The binder covered a mostly helical surface on a thioesterase from Pseudomonadota, where a strip of leucine and alanine side chains ran between charged residues. The structures here were computed, so every effect on binding should be read as a prediction rather than a measurement.

Target sequence: MSPTELQQFLHRNVPLSQAMQVDVDSIEAERLVLSAPMAPNQNQHGTVFGGSAATLGVLAAWSLLHTRLTRQAVHCKLVVQRSAMEYEAPMSGRFTATATLGLDTHWDQFLATYLARGKARIQVQAVLQCAGQRAGRFSGEFVAVREGAVTATP

Starting binder, a 72-residue minibinder: VSEEEARELEEFPRRFEEQGYLEGFARKARERAARGEDDEDNPSEEEERDIAAALEYVRALSRYRELAARLQ

The predicted pose of the binder on its target:
């Protein structure tokens, strides 16, 4: 999946990402970068709204999992169960969220558990940056479940 | 591609895909759930064996895809 294809997918299926003007900057096997401009994402003080920062973080993390699952031909319902956002500095201007995955053994175990049990959990981290400086940290626990299965957690 | 690598490429579809490996995992997971044996914190011995087998499959698939990509 190319950055352009993922961006179109996000805007179509998550209309908030279109309203935020989210761009897909890069897609790699273990790393994905989203960006957004400040204008539709600003607070009343002329900095990035904290809600938009957290949203860009969860979208980057979700997108990294989605693209990797899709490349491996795994079709599942993928949802965030819990997340946390650490706001470390204000952001003024275009901001990015960089999602990363850990060692391949975490991924292999996650996928194996999903295949064997129809449900698996994985943690994803993302870093929020503005003007080349780190401004926040996102973490999320995501759940993959078989489509059409009764889910215990959305 | 070495002779051993060529054998790996030929064996993967026969061993995993033609034997219905993925369908088997999905069926067993549904059967365990229907029996109420789907405890995430306390997996049965059967579930542990299935997870181990799925891990073997995942690693074999990754290897197969690496080799297949080198032949393009």
């Amino acid at each position: 999946m190319s950055p352009t294809e993922l961006q179109q997918f996000l805007h179509r299926n998550v209309p908030l990402s279109q309203a935020m003007q989210v761009d897909v900057d890069s897609i790699e096997a273990e790393r994905l970068v989203l960006s957004a401009p400040m204008a539709p994402n600003q607070n009343q003080h002329g900095t990035v709204f904290g809600g938009s920062a957290a949203t860009l973080g969860v979208l980057a993390a979700w997108s990294l999992l989605h693209t990797r699952l899709t490349r491996q031909a795994v079709h599942c319902k993928l949802v965030v169960q819990r997340s946390a956002m650490e706001y470390e500095a204000p952001m003024s201007g275009r901001f990015t969220a960089t999602a990363t995955l850990g060692l391949d053994t975490h991924w292999d175990q996650f996928l194996a558990t999903y295949l064997a049990r129809g449900k698996a959990r994985i943690q994803v981290q993302a870093v929020l940056q503005c003007a080349g400086q780190r401004a926040g940290r996102f973490s999320g626990e995501f759940v993959a479940v078989r489509e059409g299965a009764v889910t215990a957690t959305p | 591609v070495s002779e051993e690598e060529a054998r790996e490429l030929e064996e993967f579809p026969r061993r995993f895909e033609e034997q219905g490996y993925l369908e088997g995992f999905a069926r067993k997971a549904r059967e365990r759930a229907a029996r109420g044996e789907d405890d995430e914190d306390n997996p049965s011995e059967e579930e542990e064996r299935d997870i181990a087998a799925a891990l073997e499959y995942v690693r074999a698939l990754s290897r197969y895809r690496e080799l297949a990509a080198r032949l393009q």

The binder's second and third helices lay against the target's Leu111, Ala112, Leu115 and Ala116. On either side, binder Arg59 formed a salt bridge with target Asp108, while binder Glu47 and Glu40 paired with target Arg117 and Arg121, respectively. Each round applied a set of swaps to the best binder so far, called the reference. Residues numbered above 100 always belong to the target.

Round 1 introduced E56R and S62R, which together were predicted to improve binding. Neither third-helix position had held a steady contact, and Arg56 still had none. Arg62, however, reached Asp104 and formed salt bridges with it and Asp108. A long, positive side chain suits this acidic patch, and probably outweighed both its closeness to target Arg68 and the contacts lost from binder Arg32 to Ala116 and from binder Arg65 to target Gln72. This design became the reference.

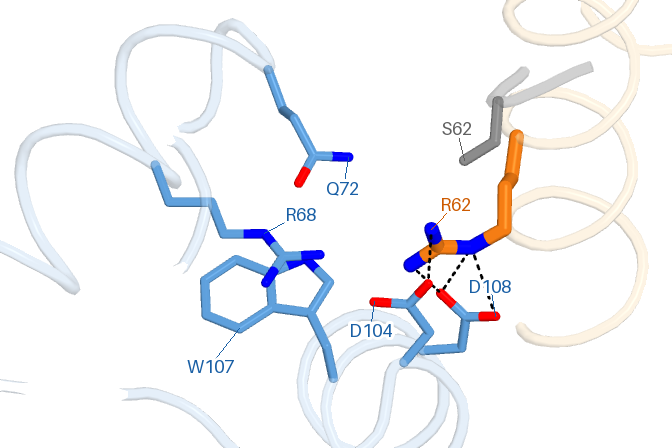
S62R beside target Arg68, Asp104 and Asp108, with the old side chain gray, the new one orange and target residues blue. In every panel, a dashed line is a polar contact in that particular model; some don't hold up in repeat predictions, and the text doesn't count them.

Round 2 combined P43L, E47T, A54L and R62N, and came out far behind in the prediction. No reliable binding arrangement emerged, leaving only the old contacts as clues. Neutral threonine and asparagine could not reproduce the salt bridges of Glu47 and Arg62, and leucine may have been too large where Ala54 met Ala112. The loop residue Pro43 had only grazed Arg117.

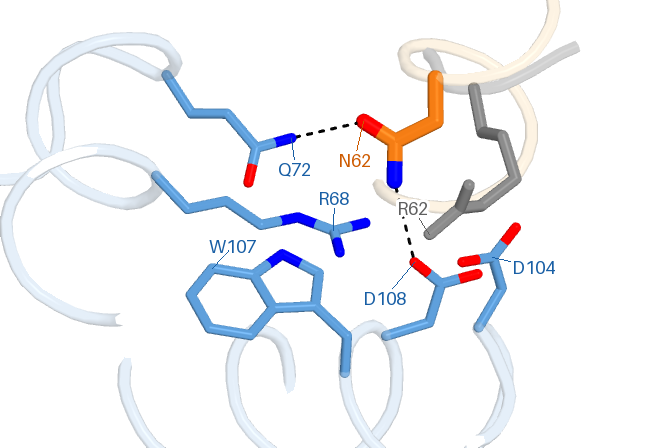
R62N with target Arg68, Asp104 and Asp108.

Round 3 tried E40D and I51M, a pair predicted to be severely damaging. In the loop, Asp40 kept the salt bridge to Arg121 and added one to Arg117, but no longer packed against Arg121. In the third helix, Met51 lay against Ala116 and Arg117 just as isoleucine had. Such small differences did not explain so large a setback.

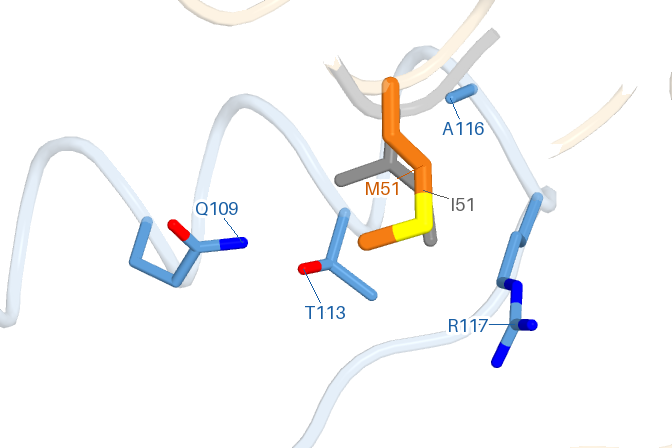
I51M with target Thr113, Ala116 and Arg117.

In round 4, A26Q, E47R and R62Y made the design less likely to bind, by the model. Gln26, in the second helix, lost alanine's contact with Arg146. Arg47 put a positive charge beside Arg117, probably turning attraction into repulsion. Tyr62 hydrogen-bonded to target Gln72, Trp107 and Asp108 but gave up arginine's salt bridges. Binder Phe25 and Ala29 also slipped away from Leu115 and Arg117, respectively.

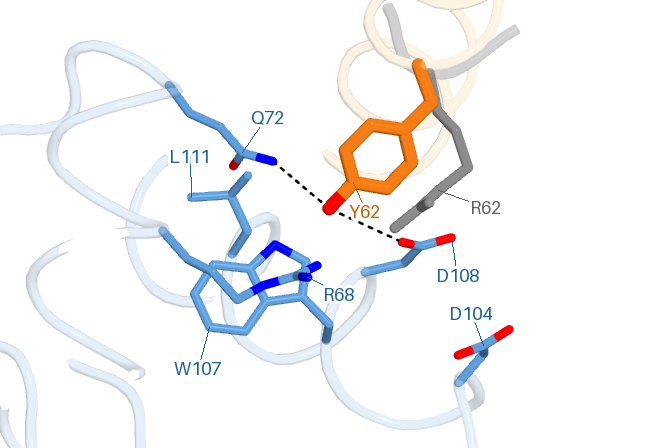
R62Y with target Gln72, Trp107 and Asp108.

Round 5 brought L22T, A29Y, Y57P and R62K, and was predicted to destabilize the complex greatly. The binder could not be placed with confidence. Leu22 and Tyr57 had both covered Leu115; threonine offers less nonpolar surface, and proline tends to break a helix. Tyrosine may also have crowded the spot where Ala29 met Arg117. Lysine preserved the charge at position 62, but could not be judged in this company.

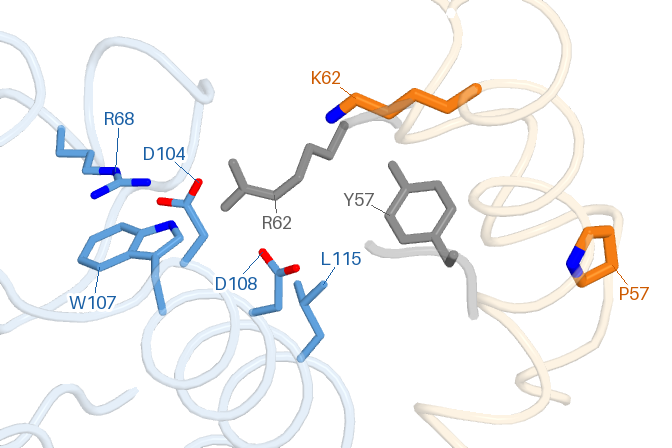
R62K and Y57P, overlaid on the earlier design's pose, with target Asp104, Asp108 and Leu115.

Round 6 paired E40L with Y57F, and the prediction put it well behind the reference. Phe57 still rested on Leu115. Leu40 packed against Arg117, Lys119, Ala120 and Arg121 but lost the salt bridge, although binder Asp41 picked one up with Arg121. A nonpolar side chain may have suited this basic patch poorly, though the missing tyrosine hydroxyl could also have mattered.

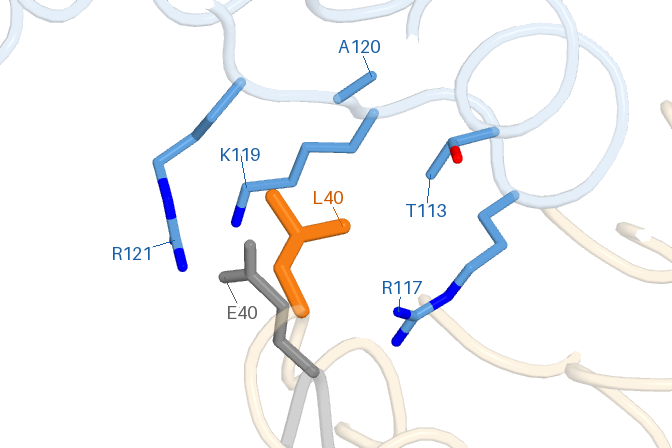
E40L with target Arg117, Lys119 and Arg121.

The swaps in round 7, P13I, Y21E and A26E, were predicted to be advantageous. Positions 13 and 21, in the first and second helices, had no steady target contact before or after. Glu26 lay against Arg146 as alanine had, without a salt bridge. The contacts left the gain unexplained, though a negative charge near that arginine, or removal of a helical proline, may have helped. The reference now included all three swaps.

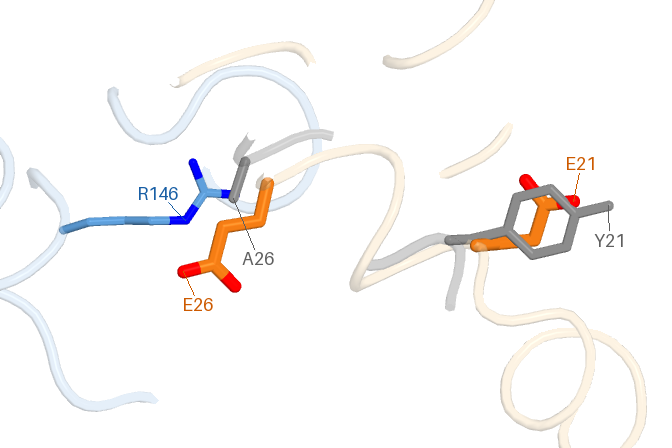
A26E and Y21E with target Arg146.

Round 8 tested A54G and L55F, which were predicted to impair binding sharply. Without its methyl group, position 54 hardly reached Ala112. Phe55 kept leucine's contacts with Asp108 and Ala112 and extended to Gln109. Glycine probably loosened the fit or the third helix itself, although the bulkier ring could have shared the blame.

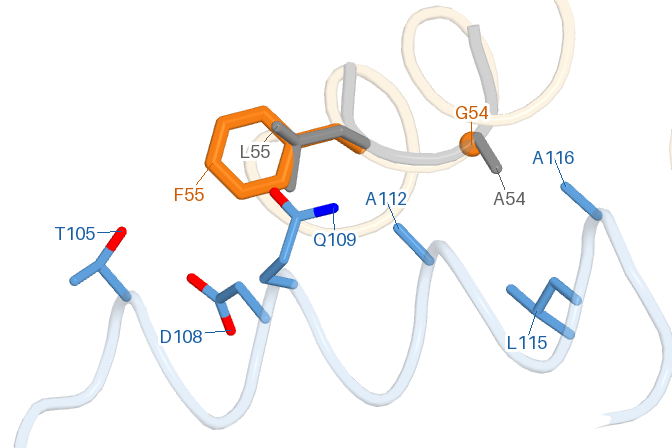
L55F and A54G with target Asp108, Gln109 and Ala112.

With L22F, R32K, D39Y and E47K, the round 9 design was far less likely to bind, by the model. Its placement was too uncertain to read new contacts. Leu22 and Arg32 had only brushed the target in the reference, whereas Asp39 had hydrogen-bonded to Arg117 through its backbone and Glu47 had formed a salt bridge there. Removing both acids and adding a lysine plausibly made this region unwelcoming to the target's arginine.

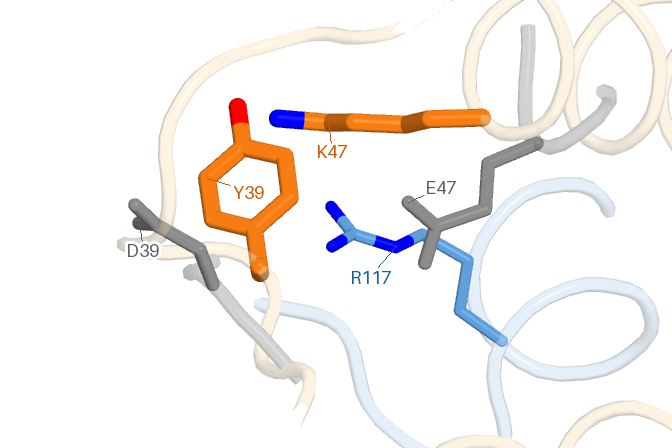
D39Y and E47K, overlaid on the earlier design's pose, with target Arg117.

Round 10 made E31A, A33R, P43L and E48K, and came out ahead in the prediction. Only position 43 engaged the target steadily, with leucine settling against Arg117 where proline had scarcely reached. The surrounding loop contacts shifted: Asp38 traded its salt bridge with Arg117 for a backbone hydrogen bond, while Asp39 and Glu40 lost their backbone bonds to it. Leucine may have helped by covering the arginine's hydrocarbon stem, but it had also appeared in the unsuccessful round 2 and was never tested alone. All four swaps passed into the reference.

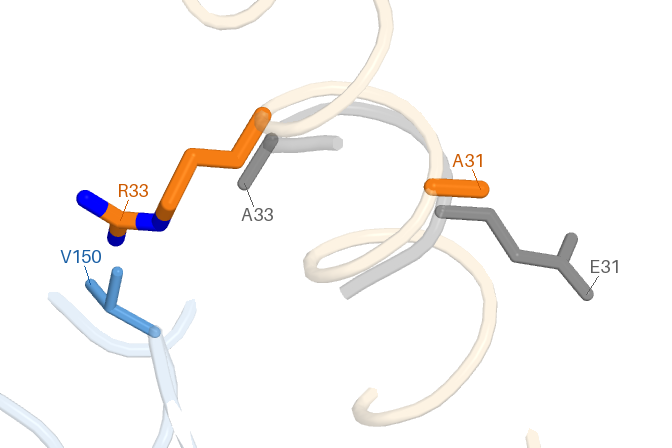
A33R and E31A with target Val150.

Round 11 applied E26D, I51L, L55Y and Y57H, with a heavily damaging predicted effect. No dependable complex was obtained. Ile51, Leu55 and Tyr57 had lined the third helix's contact face from Asp108 to Arg117, so changing their shape and polarity together probably spoiled the fit. Aspartate also shortened the side chain that had met Arg146.

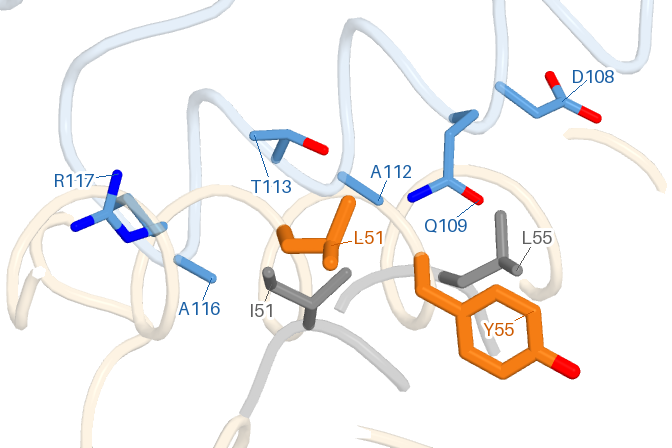
I51L and L55Y, overlaid on the earlier design's pose, with target Asp108, Ala112, Ala116 and Arg117.

In round 12, E4A, A54L, V58I and R62E were predicted to destabilize the complex markedly. The model found no convincing placement. Glu62 put an acid where arginine had met Asp104 and Asp108, making repulsion likely. Leu54 and Ile58 added bulk where smaller residues had fitted against Ala112. Glu4, in the first helix, had made no steady contact.

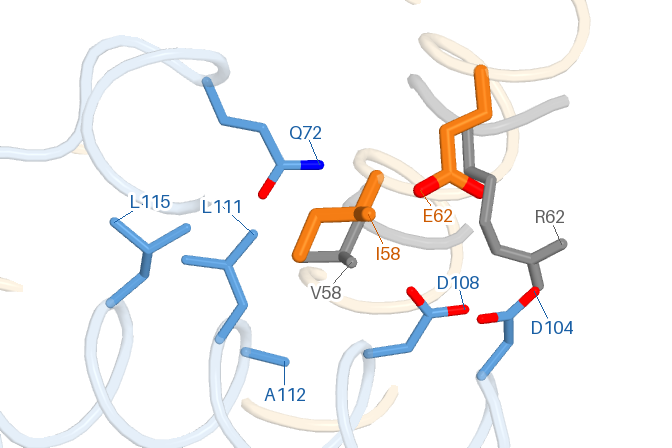
V58I and R62E with target Asp104, Asp108, Leu111 and Ala112.

Round 13 grouped L22N, A54G, R59H and R62M, and fell far behind in the prediction. The binder's position was again unresolved. Both arginines had faced Asp108, and neither methionine nor a mostly neutral histidine would supply their charge. Asn22 and Gly54 also removed nonpolar surface that had met Leu115 and Ala112, respectively.

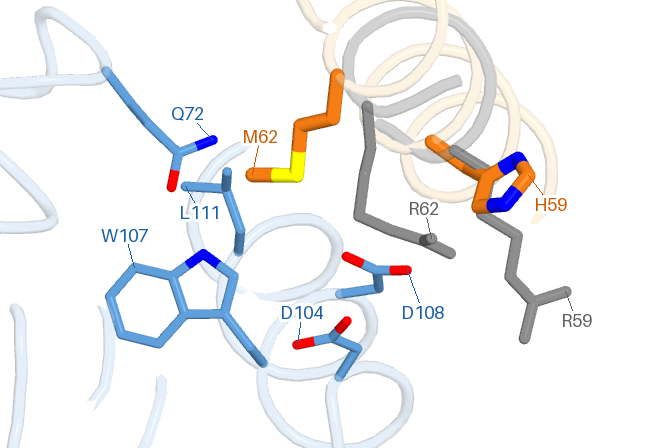
R62M and R59H, overlaid on the earlier design's pose, with target Asp104 and Asp108.

For round 14, the swaps were L22E, D50Q and Y57W, and predicted binding was badly impaired. No trustworthy arrangement was available to inspect. Leu22 and Tyr57 had shared Leu115, so a charge at one and a larger ring at the other may have disrupted that nonpolar contact. Asp50, in the third helix, had only skimmed Ala116.

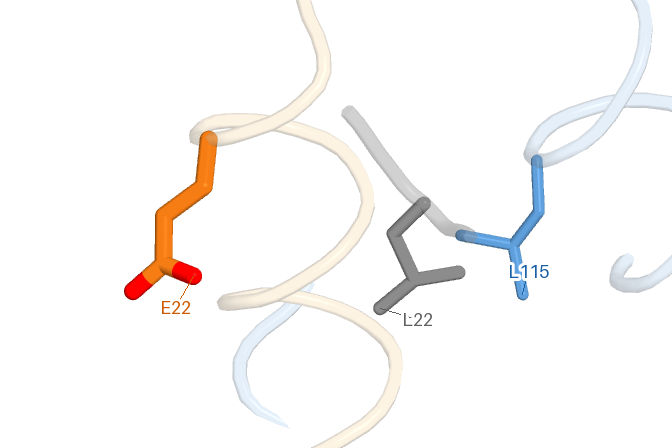
L22E, overlaid on the earlier design's pose, with target Leu115.

Round 15 carried F25W, L43D, I51L and R65T, leaving the design much less likely to bind, by the model. Trp25 kept phenylalanine's contacts, but Asp43 lost Arg117, and Leu51 moved from Ala116 and Arg117 to Ala112 and Thr113. Thr65 lost a faint contact with target Gln72. Binder Ala29 and Asp38 also let go of Arg117, Glu40 lost its salt bridge, and Glu66 approached the like-charged Asp104. A new salt bridge from Asp39 to Lys119 apparently could not offset the loosened hold around Arg117.

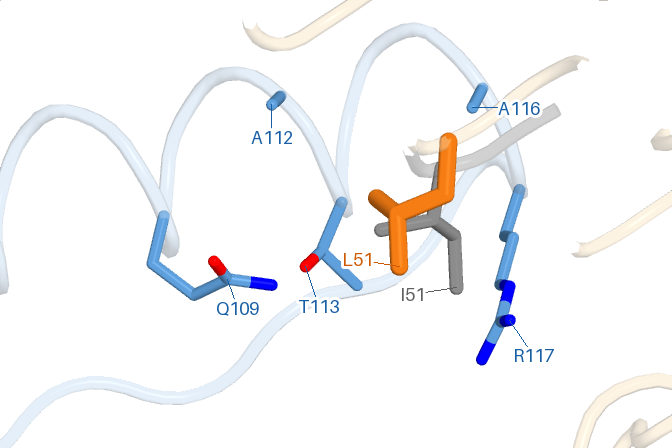
I51L with target Ala112, Thr113, Ala116 and Arg117.

Round 16 used D39S, L43V, L55F and R62Y, a combination predicted to be strongly damaging. Ser39 gained a backbone hydrogen bond to Arg117, but Asp38 lost its own, and the shorter Val43 hardly touched that arginine. Phe55 again extended to Gln109. Tyr62 hydrogen-bonded to Asp104 but gave up the salt bridge to Asp108, which binder Arg59 took over. Thinner packing on Arg117 and the lost positive charge were plausible causes.

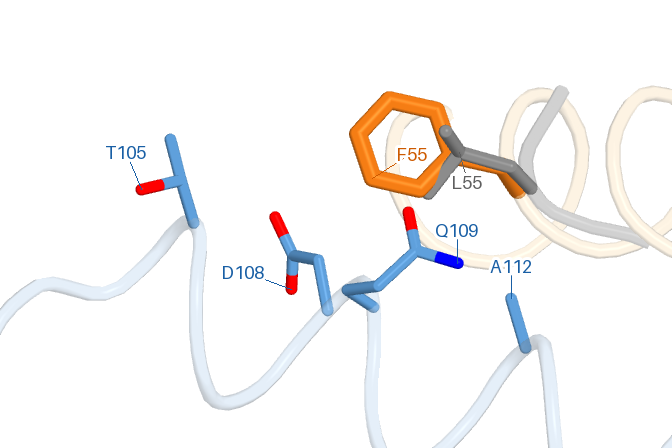
L55F with target Asp108, Gln109 and Ala112.

The best design overall was the round 10 reference, with a confidently modelled interface and far better predicted binding than the start. It carried P13I, Y21E, A26E, E31A, A33R, P43L, E48K, E56R and S62R.

Final binder: VSEEEARELEEFIRRFEEQGELEGFERKARARRARGEDDEDNLSEEEKRDIAAALRYVRALRRYRELAARLQ

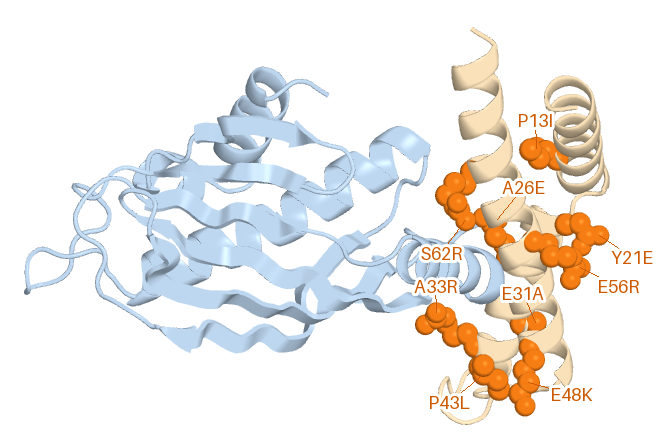
The whole final complex, with the target pale blue, the binder pale orange and side chains that differ from the start as orange spheres.

Because swaps always came in groups, the preferences at single positions remained inferences. At the center, the predictions favored a close, largely nonpolar fit: binder Leu22, Phe25 and Tyr57 over target Leu115, Ile51 against Ala116 and Arg117, and Ala54, Leu55 and Val58 around Ala112. Every set that altered one of these fell behind, even when the replacement was chemically similar.

At the edges, the predictions favored complementary charge. The target's Asp104 and Asp108 suited binder Arg62, with Arg59 alongside. Its Arg117 and Arg121 suited Glu47 and Glu40, with Ala29 and Leu43 packed against Arg117, while Glu26 was compatible with Arg146. The changes to avoid, by the model, were like charges facing either charged patch, neutral replacements for the salt-bridging residues, glycine or proline in the third helix's contact face, and extra bulk over the target's alanines.